User: The target is the ribosomal processing cysteine protease Prp from Staphylococcaceae, and the binder is a nanobody.

Target: MINVMIHMNDDAEVTQLTMDGHADYDEYGKDLVCAGASAVVIGGINAIMKLSDDTPTLDMDEERGFIDIKPFDIHDDKSQLILQTIIVSLVTIQESYGEFINIQYK

Starting design: QWQLVESGGGLVQAGGSLRLSCTASGFNFRLLGMGWYRQTAGNEREWVAFISMLGSTKYADSVKGRFTISRDNAKNTVYLQMNSLKPEDTAVYYCATEANYNGEIHSWGQGTPVTVSS

Predicted structure:
């Protein structure tokens, strides 16, 4: 099970995204969902760093399948748009594979 | 704080129509799914309809074909268009937002009463 936690402030800005999970793959849909979710999140991190002026704080542990993203400037419109694009993409995966990915909001 | 405020309930004759509205504040409405539930006296709340952040919809069998859920992200508002109303639809209607994909509810509105007379 992949667990995604999305933090928002009172102004509805995304302040942190964590993705944790994986696993001991036993297979099939898990492997596909893990690969898709990782591509979305890592691609999105690179997009923030290349296409926005934000320099997010990143904590990643490949062995655990853990990724944590905190935008440095939560008011940067480009980084917020890219973070929301990541979220939309993860929800898109969840609508087809909801038994393998859990998304929560804080 | 997350707030949901329902409106549009009232008294209507069987066969009539009502449109319920629910306005949200204090969270990023665009990023969450929204649902409608209803409750009659002495019973648990019953799921009625759901609309995802992507716009896909689902309905309870008892309302399929008669009720339509929709959302307007620019107004932070979810709607329930209720047509061909029956006395069995009499209930207090609540809007709700999800806490997660599993259908757990983060927040409820106060409710808006709907009475369908025969």

How does this design sit on Prp?

Expert: Every structure and binding effect described here is computed rather than measured. Numbering is sequential along each chain, with no antibody scheme.

CDR2 lies against a target helix: Met53 and Leu54 cover Prp's Val88, Val91, Thr92 and Glu95, while Ser52 and Ser56 hydrogen bond to that glutamate. In CDR1, Leu31 rests on Prp's Gln84 and Ile87, and its backbone hydrogen bonds to Prp's Tyr105, a strand residue that Leu32 also touches. The binder's Asn28 meets Prp's Ala12, and framework Trp2 meets Prp's Met8. From CDR3, Asn100 and Tyr101 reach the target's Gln104 and Gln94, respectively.

User: What does a first step of N28L with L32I do?

Expert: The pair is predicted to be neutral, so the start remains the running best. Leu28 gives up asparagine's hydrogen bond to the backbone of Prp's Ala12 but spreads across the target's Met8, Ala12 and Gln84. Ile32 meets Prp's Tyr105 as leucine did. Added packing may roughly offset the lost bond.

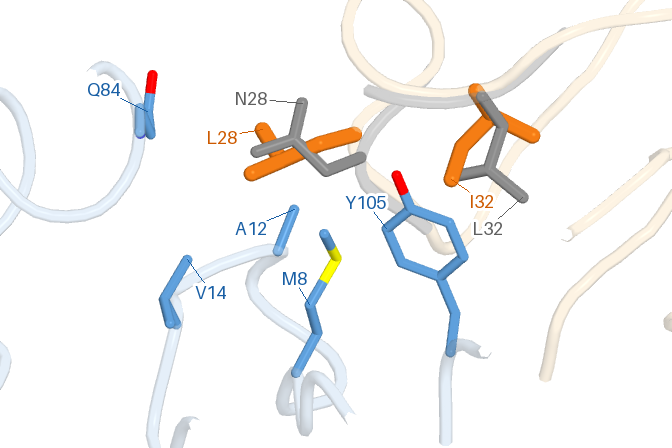
N28L and L32I near Prp's Met8, Ala12, Gln84 and Tyr105, with old side chains gray, new ones orange and target residues blue. Throughout, dashed lines are the polar contacts of just the one model drawn; a bond that most other predictions lack is treated as absent in the text.

User: And H106Y, in CDR3?

Expert: This too is predicted to be neutral and is not kept. His106 has no stable contact with Prp, and tyrosine only grazes the target's Gln104 and Tyr105. That glutamine gains a hydrogen bond from the binder's Glu104 but loses contact with its Asn100.

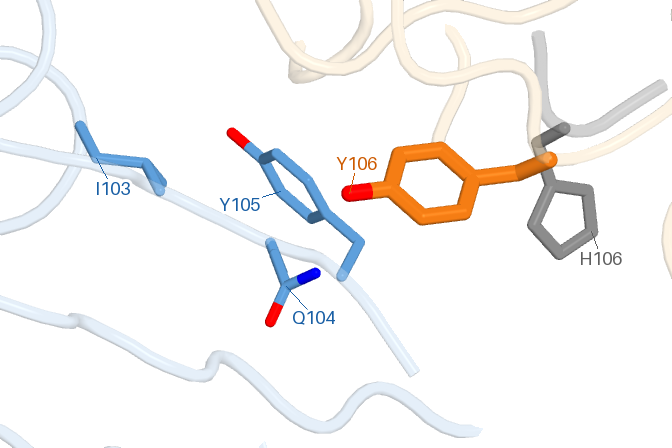
H106Y beside Prp's Ile103, Gln104 and Tyr105.

User: What about F27A with L31H?

Expert: They are predicted to be deleterious. The variant cannot be placed reliably, so its contacts are unknown. Histidine may suit Prp's nonpolar Ile87 less well than Leu31 does, and Phe27, though hardly touching the target, could support the shape of CDR1. Either mutation may be responsible.

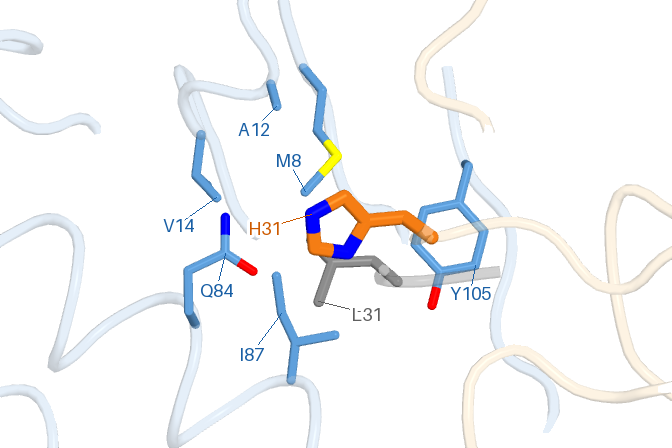
L31H among Prp's Met8, Gln84, Ile87 and Tyr105.

User: How does A99D fare?

Expert: A99D is predicted to be beneficial and enters the running best. In CDR3, Ala99 only brushes Prp's strand from Ile103 to Tyr105. Aspartate lies against the target's Gln104 and Tyr105 and hydrogen bonds to the latter's backbone, which a methyl side chain cannot do. The binder's Asn100 shifts to touch Prp's Val91 and bond with its Tyr105. This closer engagement plausibly outweighs the contacts that Ser52 and Leu54 lose with the target's Glu95.

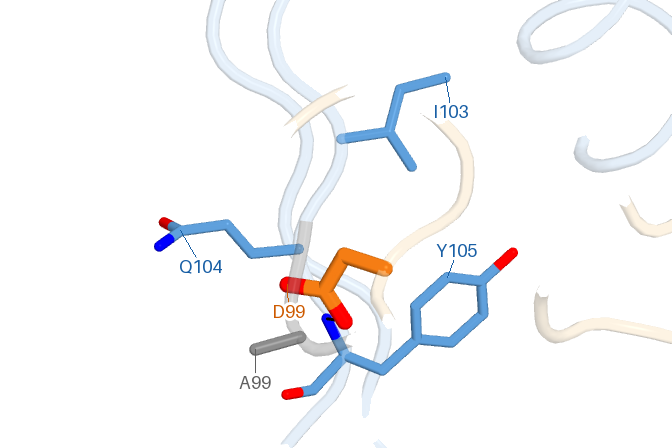
A99D next to Prp's Ile103, Gln104 and Tyr105.

User: What happens with L32P and S52R?

Expert: That step is predicted to be strongly deleterious, and no dependable pose emerges. Proline may distort CDR1 where Leu32 meets Prp's Tyr105. Arginine could in principle pair with the target's Glu95, but may be too bulky for the serine's place in CDR2.

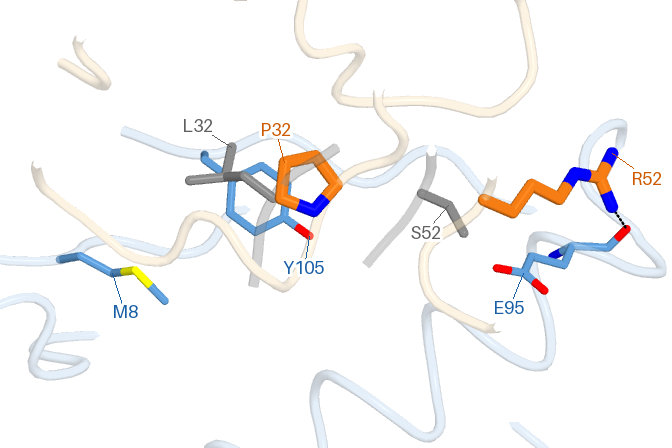
S52R and L32P with Prp's Met8, Glu95 and Tyr105.

User: And L32F with Y101R?

Expert: Together they are predicted to be beneficial, and both join Asp99 in the running best. The larger Phe32 keeps the contact with Prp's Tyr105 and extends to its Met8. Tyr101 had lain against the target's Val91, Gln94 and Glu95, bonding to the glutamate. Arg101 instead runs along Prp's Gln94, Gly98 and Asn102, hydrogen bonding to that asparagine and to the backbone of the target's Gly98 and Ile101. Arginine's long reach and hydrogen bond donors seem suited to this helix end.

The binder's Ser52 and Leu54 also regain Prp's Glu95, while Trp2 and Asn28 lose contacts. Neither mutation can be credited separately.

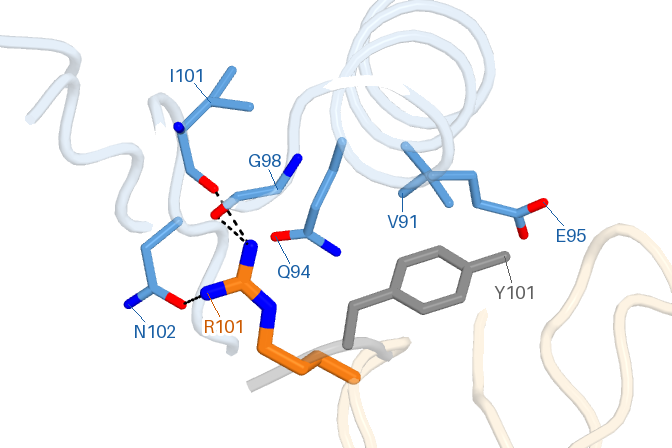
Y101R near Prp's Gln94, Glu95, Gly98, Ile101 and Asn102.

User: What follows from D99G with E104D?

Expert: A strongly deleterious effect is predicted, with the binding geometry unresolved. Glycine removes the side chain that bonds to the backbone of Prp's Tyr105 and may loosen CDR3. The binder's Glu104 only skims the target's Gln104, though shortening it could also contribute.

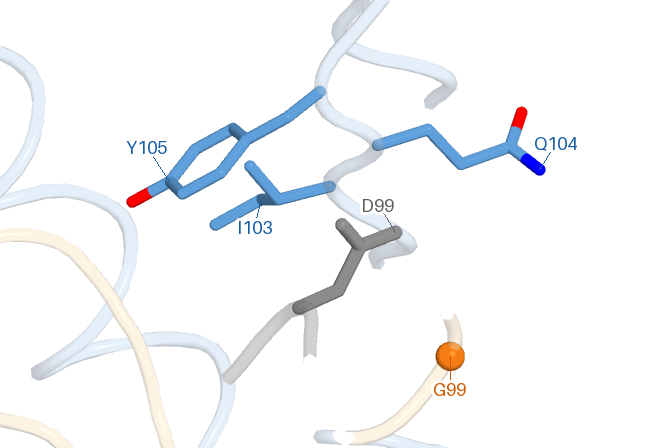
D99G laid onto the earlier design's pose, beside Prp's Ile103, Gln104 and Tyr105.

User: How about F32N and L54K?

Expert: These are predicted to be strongly deleterious as well. No trustworthy pose results, but both mutations put polar groups where hydrophobic ones meet the target: Phe32 on Prp's Met8 and Tyr105, and Leu54 on its Val91, Thr92 and Glu95. Any attraction between lysine and that glutamate apparently fails to compensate.

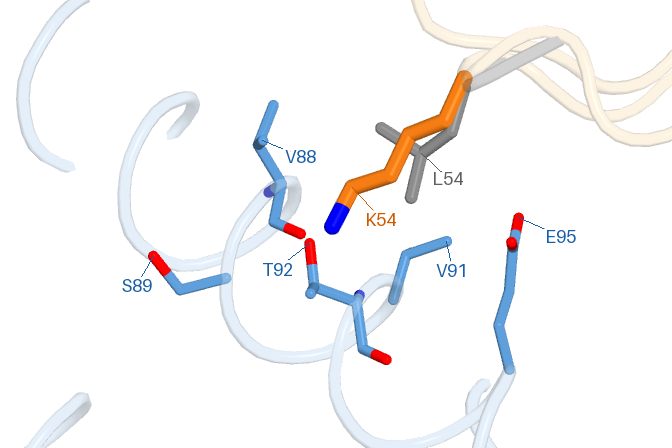
L54K overlaid on the earlier design's pose, with Prp's Val88, Val91, Thr92 and Glu95.

User: What does H106Y do on the present running best?

Expert: It is again predicted to be neutral and is set aside. His106 now touches Prp's Tyr105, and tyrosine adds a hydrogen bond to that residue's backbone. However, Asp99 loses its own bond there, and Arg101 loses one to the target's Ile101, so the exchange looks about even.

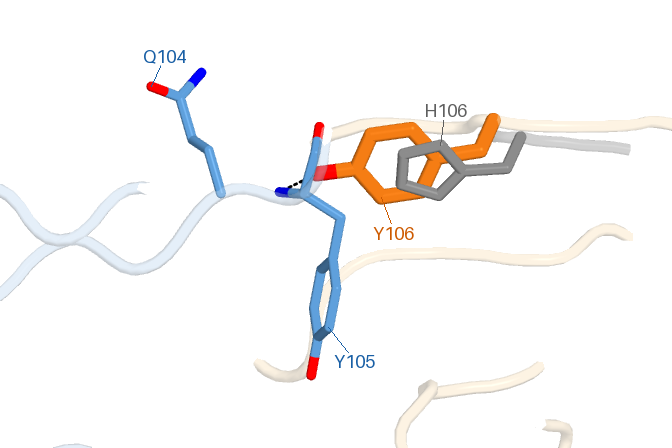
H106Y alongside Prp's Gln104 and Tyr105.

User: And M53F with H106V?

Expert: The combination is predicted to be strongly deleterious, and its placement is uncertain. Flexible Met53 fits against Prp's Val88 and Val91, where a rigid ring may be too large. Val106 might also give up histidine's contact with the target's Tyr105.

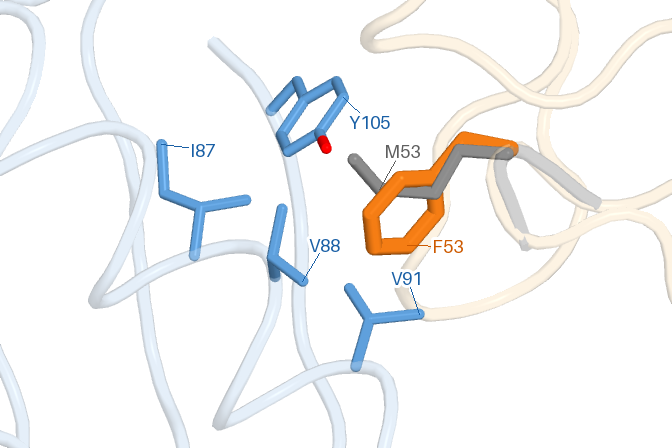
M53F set onto the earlier design's pose, near Prp's Ile87, Val88 and Val91.

User: What about M53V with D99V?

Expert: This step is also predicted to be strongly deleterious, without a reliable model of the complex. Short, branched Val53 may not reach Prp's Val88 and Val91, and Val99 cannot make aspartate's side-chain hydrogen bond to the target strand. The two effects cannot be separated.

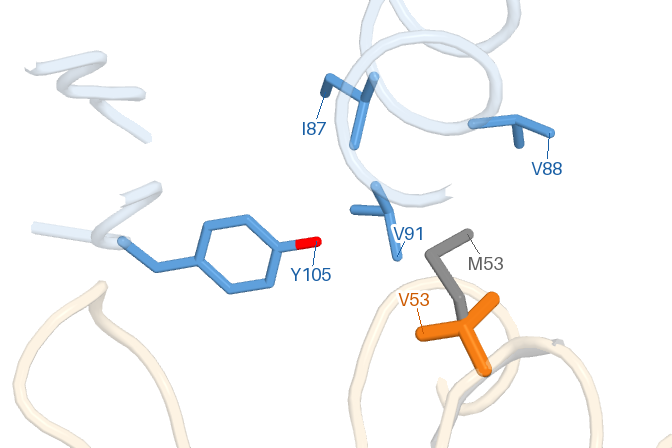
M53V placed on the earlier design's pose, facing Prp's Ile87, Val88 and Val91.

User: How do N28L and L54H turn out?

Expert: They are predicted to be strongly deleterious, leaving no clear pose. Asn28 is by now peripheral, and N28L was tolerated in an earlier pair, so suspicion falls on L54H. A polar ring may fit poorly where leucine covers Prp's Val91 and Thr92.

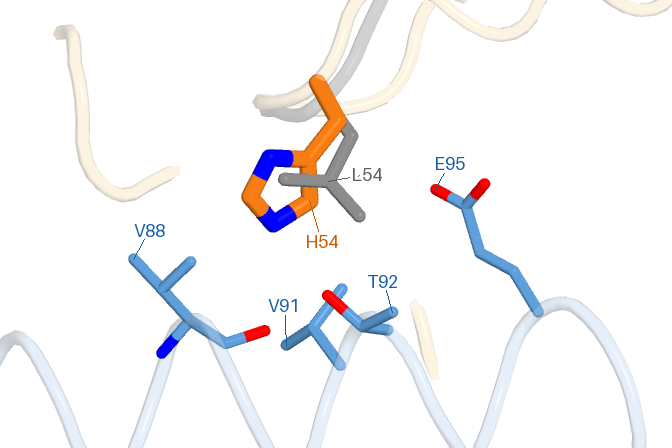
L54H laid onto the earlier design's pose, by Prp's Val91, Thr92 and Glu95.

User: What is the effect of R101Q with H106I?

Expert: The effect is predicted to be neutral, so the running best stands. Gln101 trades arginine's wider network for contact and a hydrogen bond with Prp's Gln94, and Ile106 still touches the target's Tyr105. The binder's Ser56 gains a bond to Prp's Glu95 as Asp99 loses its strand contacts. Arginine's network thus appears replaceable, at least in this pairing.

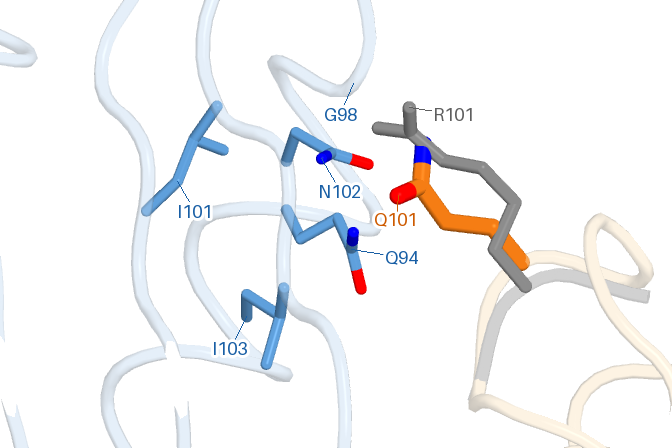
R101Q near Prp's Gln94, Gly98, Ile101 and Asn102.

User: And F27S with N28S?

Expert: The two serines are predicted to be deleterious. Both original residues only graze Prp around Ala12; Ser28 still does, and Ser27 even adds a hydrogen bond to the backbone of the target's Asp10. Farther away, Arg101 loses its bonds to Prp's Ile101 and Asn102. The local contacts do not explain the decline, although both steps that remove Phe27 fare worse, consistent with a role in supporting the loop.

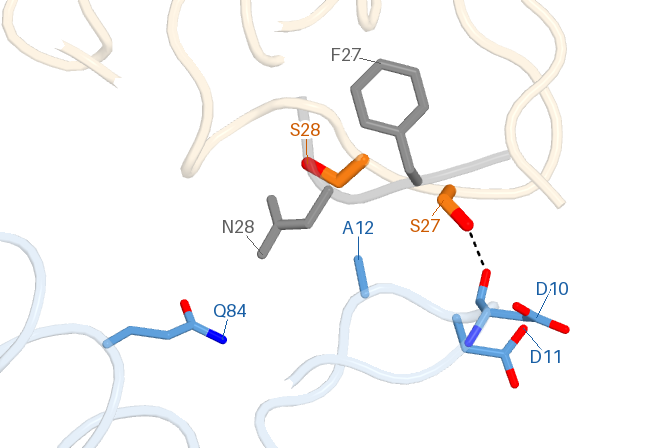
F27S and N28S beside Prp's Asp10, Asp11, Ala12 and Gln84.

User: What does L54V do alone?

Expert: L54V is predicted to be strongly deleterious. Valine keeps Prp's Val91 and Glu95 but no longer reaches its Thr92, and the binder's Asp99 and Arg101 lose bonds to the target backbone. Some contacts appear elsewhere without rescuing it. Because this mutation stands alone, it suggests that position 54 needs leucine's length and shape as well as its hydrophobicity.

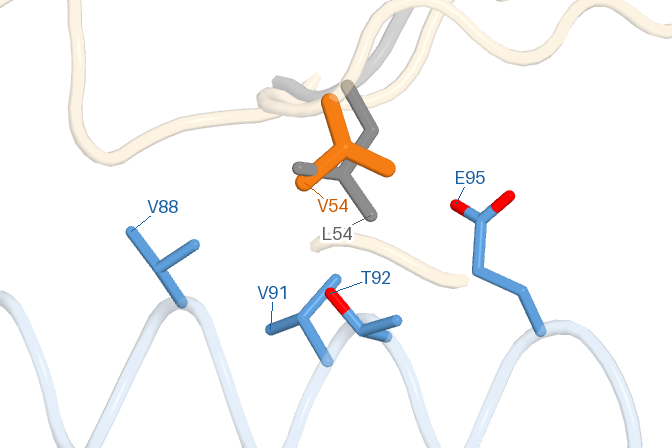
L54V against Prp's Val88, Val91, Thr92 and Glu95.

User: How about L31F with R101Q?

Expert: That pair is predicted to be deleterious. Phe31 retains leucine's contacts with Prp's Met8, Gln84 and Tyr105, while Gln101 bonds to the target's Gln94 and Gly98 but no longer to its Ile101 or Asn102. Since R101Q was tolerated alongside H106I, the bulkier Phe31 may be the cause, though its contacts show no defect.

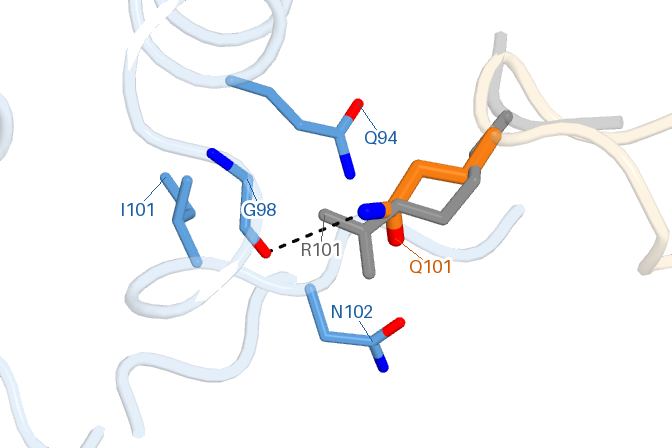
R101Q with Prp's Gln94, Gly98, Ile101 and Asn102.

User: What happens with M53L and H106Y?

Expert: They are predicted to be beneficial, and both pass into the running best. Leu53 covers Prp's Val88 and Val91 as methionine did, and Tyr106 adds a bond to the backbone of the target's Tyr105 while Asp99 loses its own. Leu31 regains Prp's Ile87 and Ser56 bonds to its Glu95, though Arg101 loses the bond to its Ile101.

H106Y alone was neutral on this same background, which points to M53L, by itself or in concert with the tyrosine. Leucine is less flexible than methionine, longer than valine and smaller than phenylalanine, so it may fit the helix more snugly.

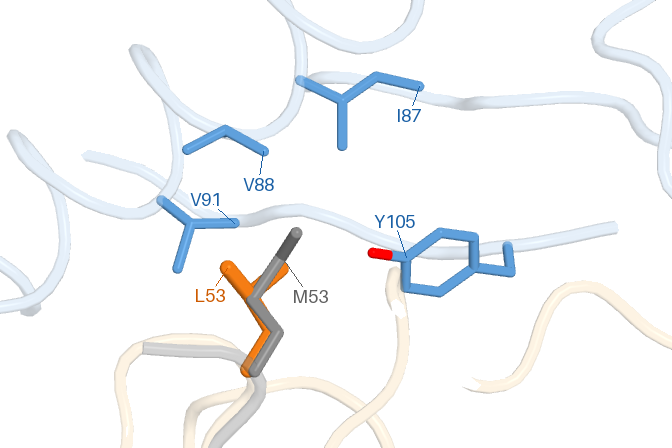
M53L near Prp's Ile87, Val88, Val91 and Tyr105.

User: And S52T with R101F?

Expert: This combination is predicted to be strongly deleterious. Thr52 loses serine's hydrogen bond to Prp's Glu95, perhaps because the extra methyl turns its hydroxyl away. Phe101 leaves the target's Gly98 to lie on its Val91, Gln94 and Glu95, offering that charged residue no polar partner. New bonds from the binder's Asn102 to Prp's Asn102 and Ile103 do not make up the difference.

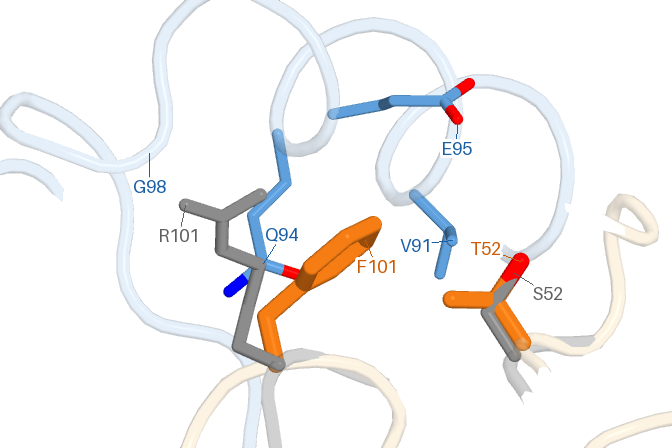
R101F and S52T around Prp's Val91, Gln94, Glu95 and Gly98.

User: What about G26Y with Y106R?

Expert: These mutations are predicted to be deleterious. Gly26 hardly reaches Prp's Asp10, whereas Tyr26 rests on its Ala12, and the binder's Phe27 gains contacts with the target's Asp11 and Glu13. Arg106 preserves tyrosine's interactions with Prp's Tyr105. The contacts do not account for the loss; possibly CDR1 needs glycine's backbone freedom, or the added positive charge is unfavorable.

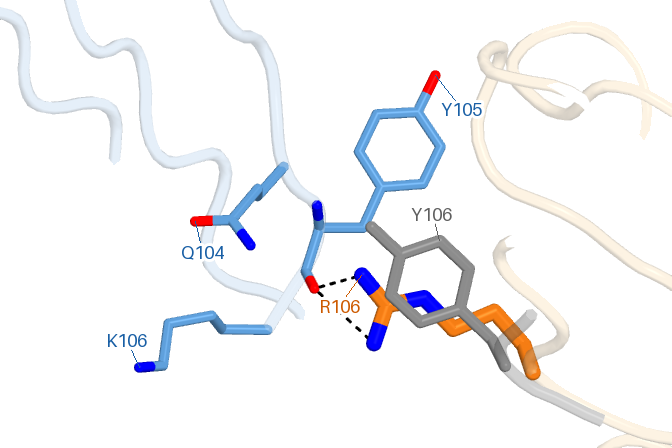
Y106R beside Prp's Gln104, Tyr105 and Lys106.

User: Which design ranks best overall?

Expert: The one carrying L32F, M53L, A99D, Y101R and H106Y. It is predicted to bind far better than the start, and its interface is modelled with confidence.

Final design: QWQLVESGGGLVQAGGSLRLSCTASGFNFRLFGMGWYRQTAGNEREWVAFISLLGSTKYADSVKGRFTISRDNAKNTVYLQMNSLKPEDTAVYYCATEDNRNGEIYSWGQGTPVTVSS

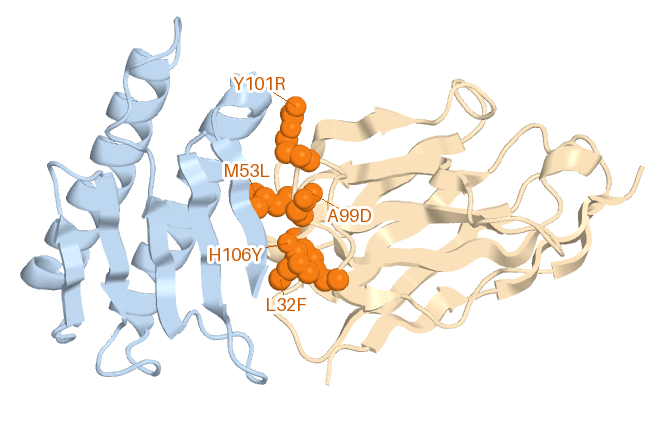
The whole final complex, with Prp pale blue, the nanobody pale orange and side chains that differ from the start as orange spheres.

User: What does this target want from a binder?

Expert: The predictions favor closely fitted hydrophobic side chains bordered by hydrogen bonds. In CDR2, that means leucines at 53 and 54 over Prp's Val88, Val91 and Thr92, with small serines at 52 and 56 bonding to its Glu95. In CDR1, they favor Leu31 and Phe32 on the patch formed by the target's Met8, Gln84, Ile87 and Tyr105.

In CDR3, they favor a long polar residue at 101 near Prp's Gln94 and Gly98, and hydrogen bonding partners for its Tyr105, supplied in the best design by Asn100 and Tyr106. Asp99 is predicted to help when introduced, although its direct contacts do not persist.

The predictions argue most clearly against shortening Leu54. With less certainty, because the mutations came in pairs, they disfavor polar residues at 31, 32 or 54, proline at 32, anything larger than serine at 52, valine at 53, phenylalanine at 31, 53 or 101, and the loss of Phe27 or Asp99.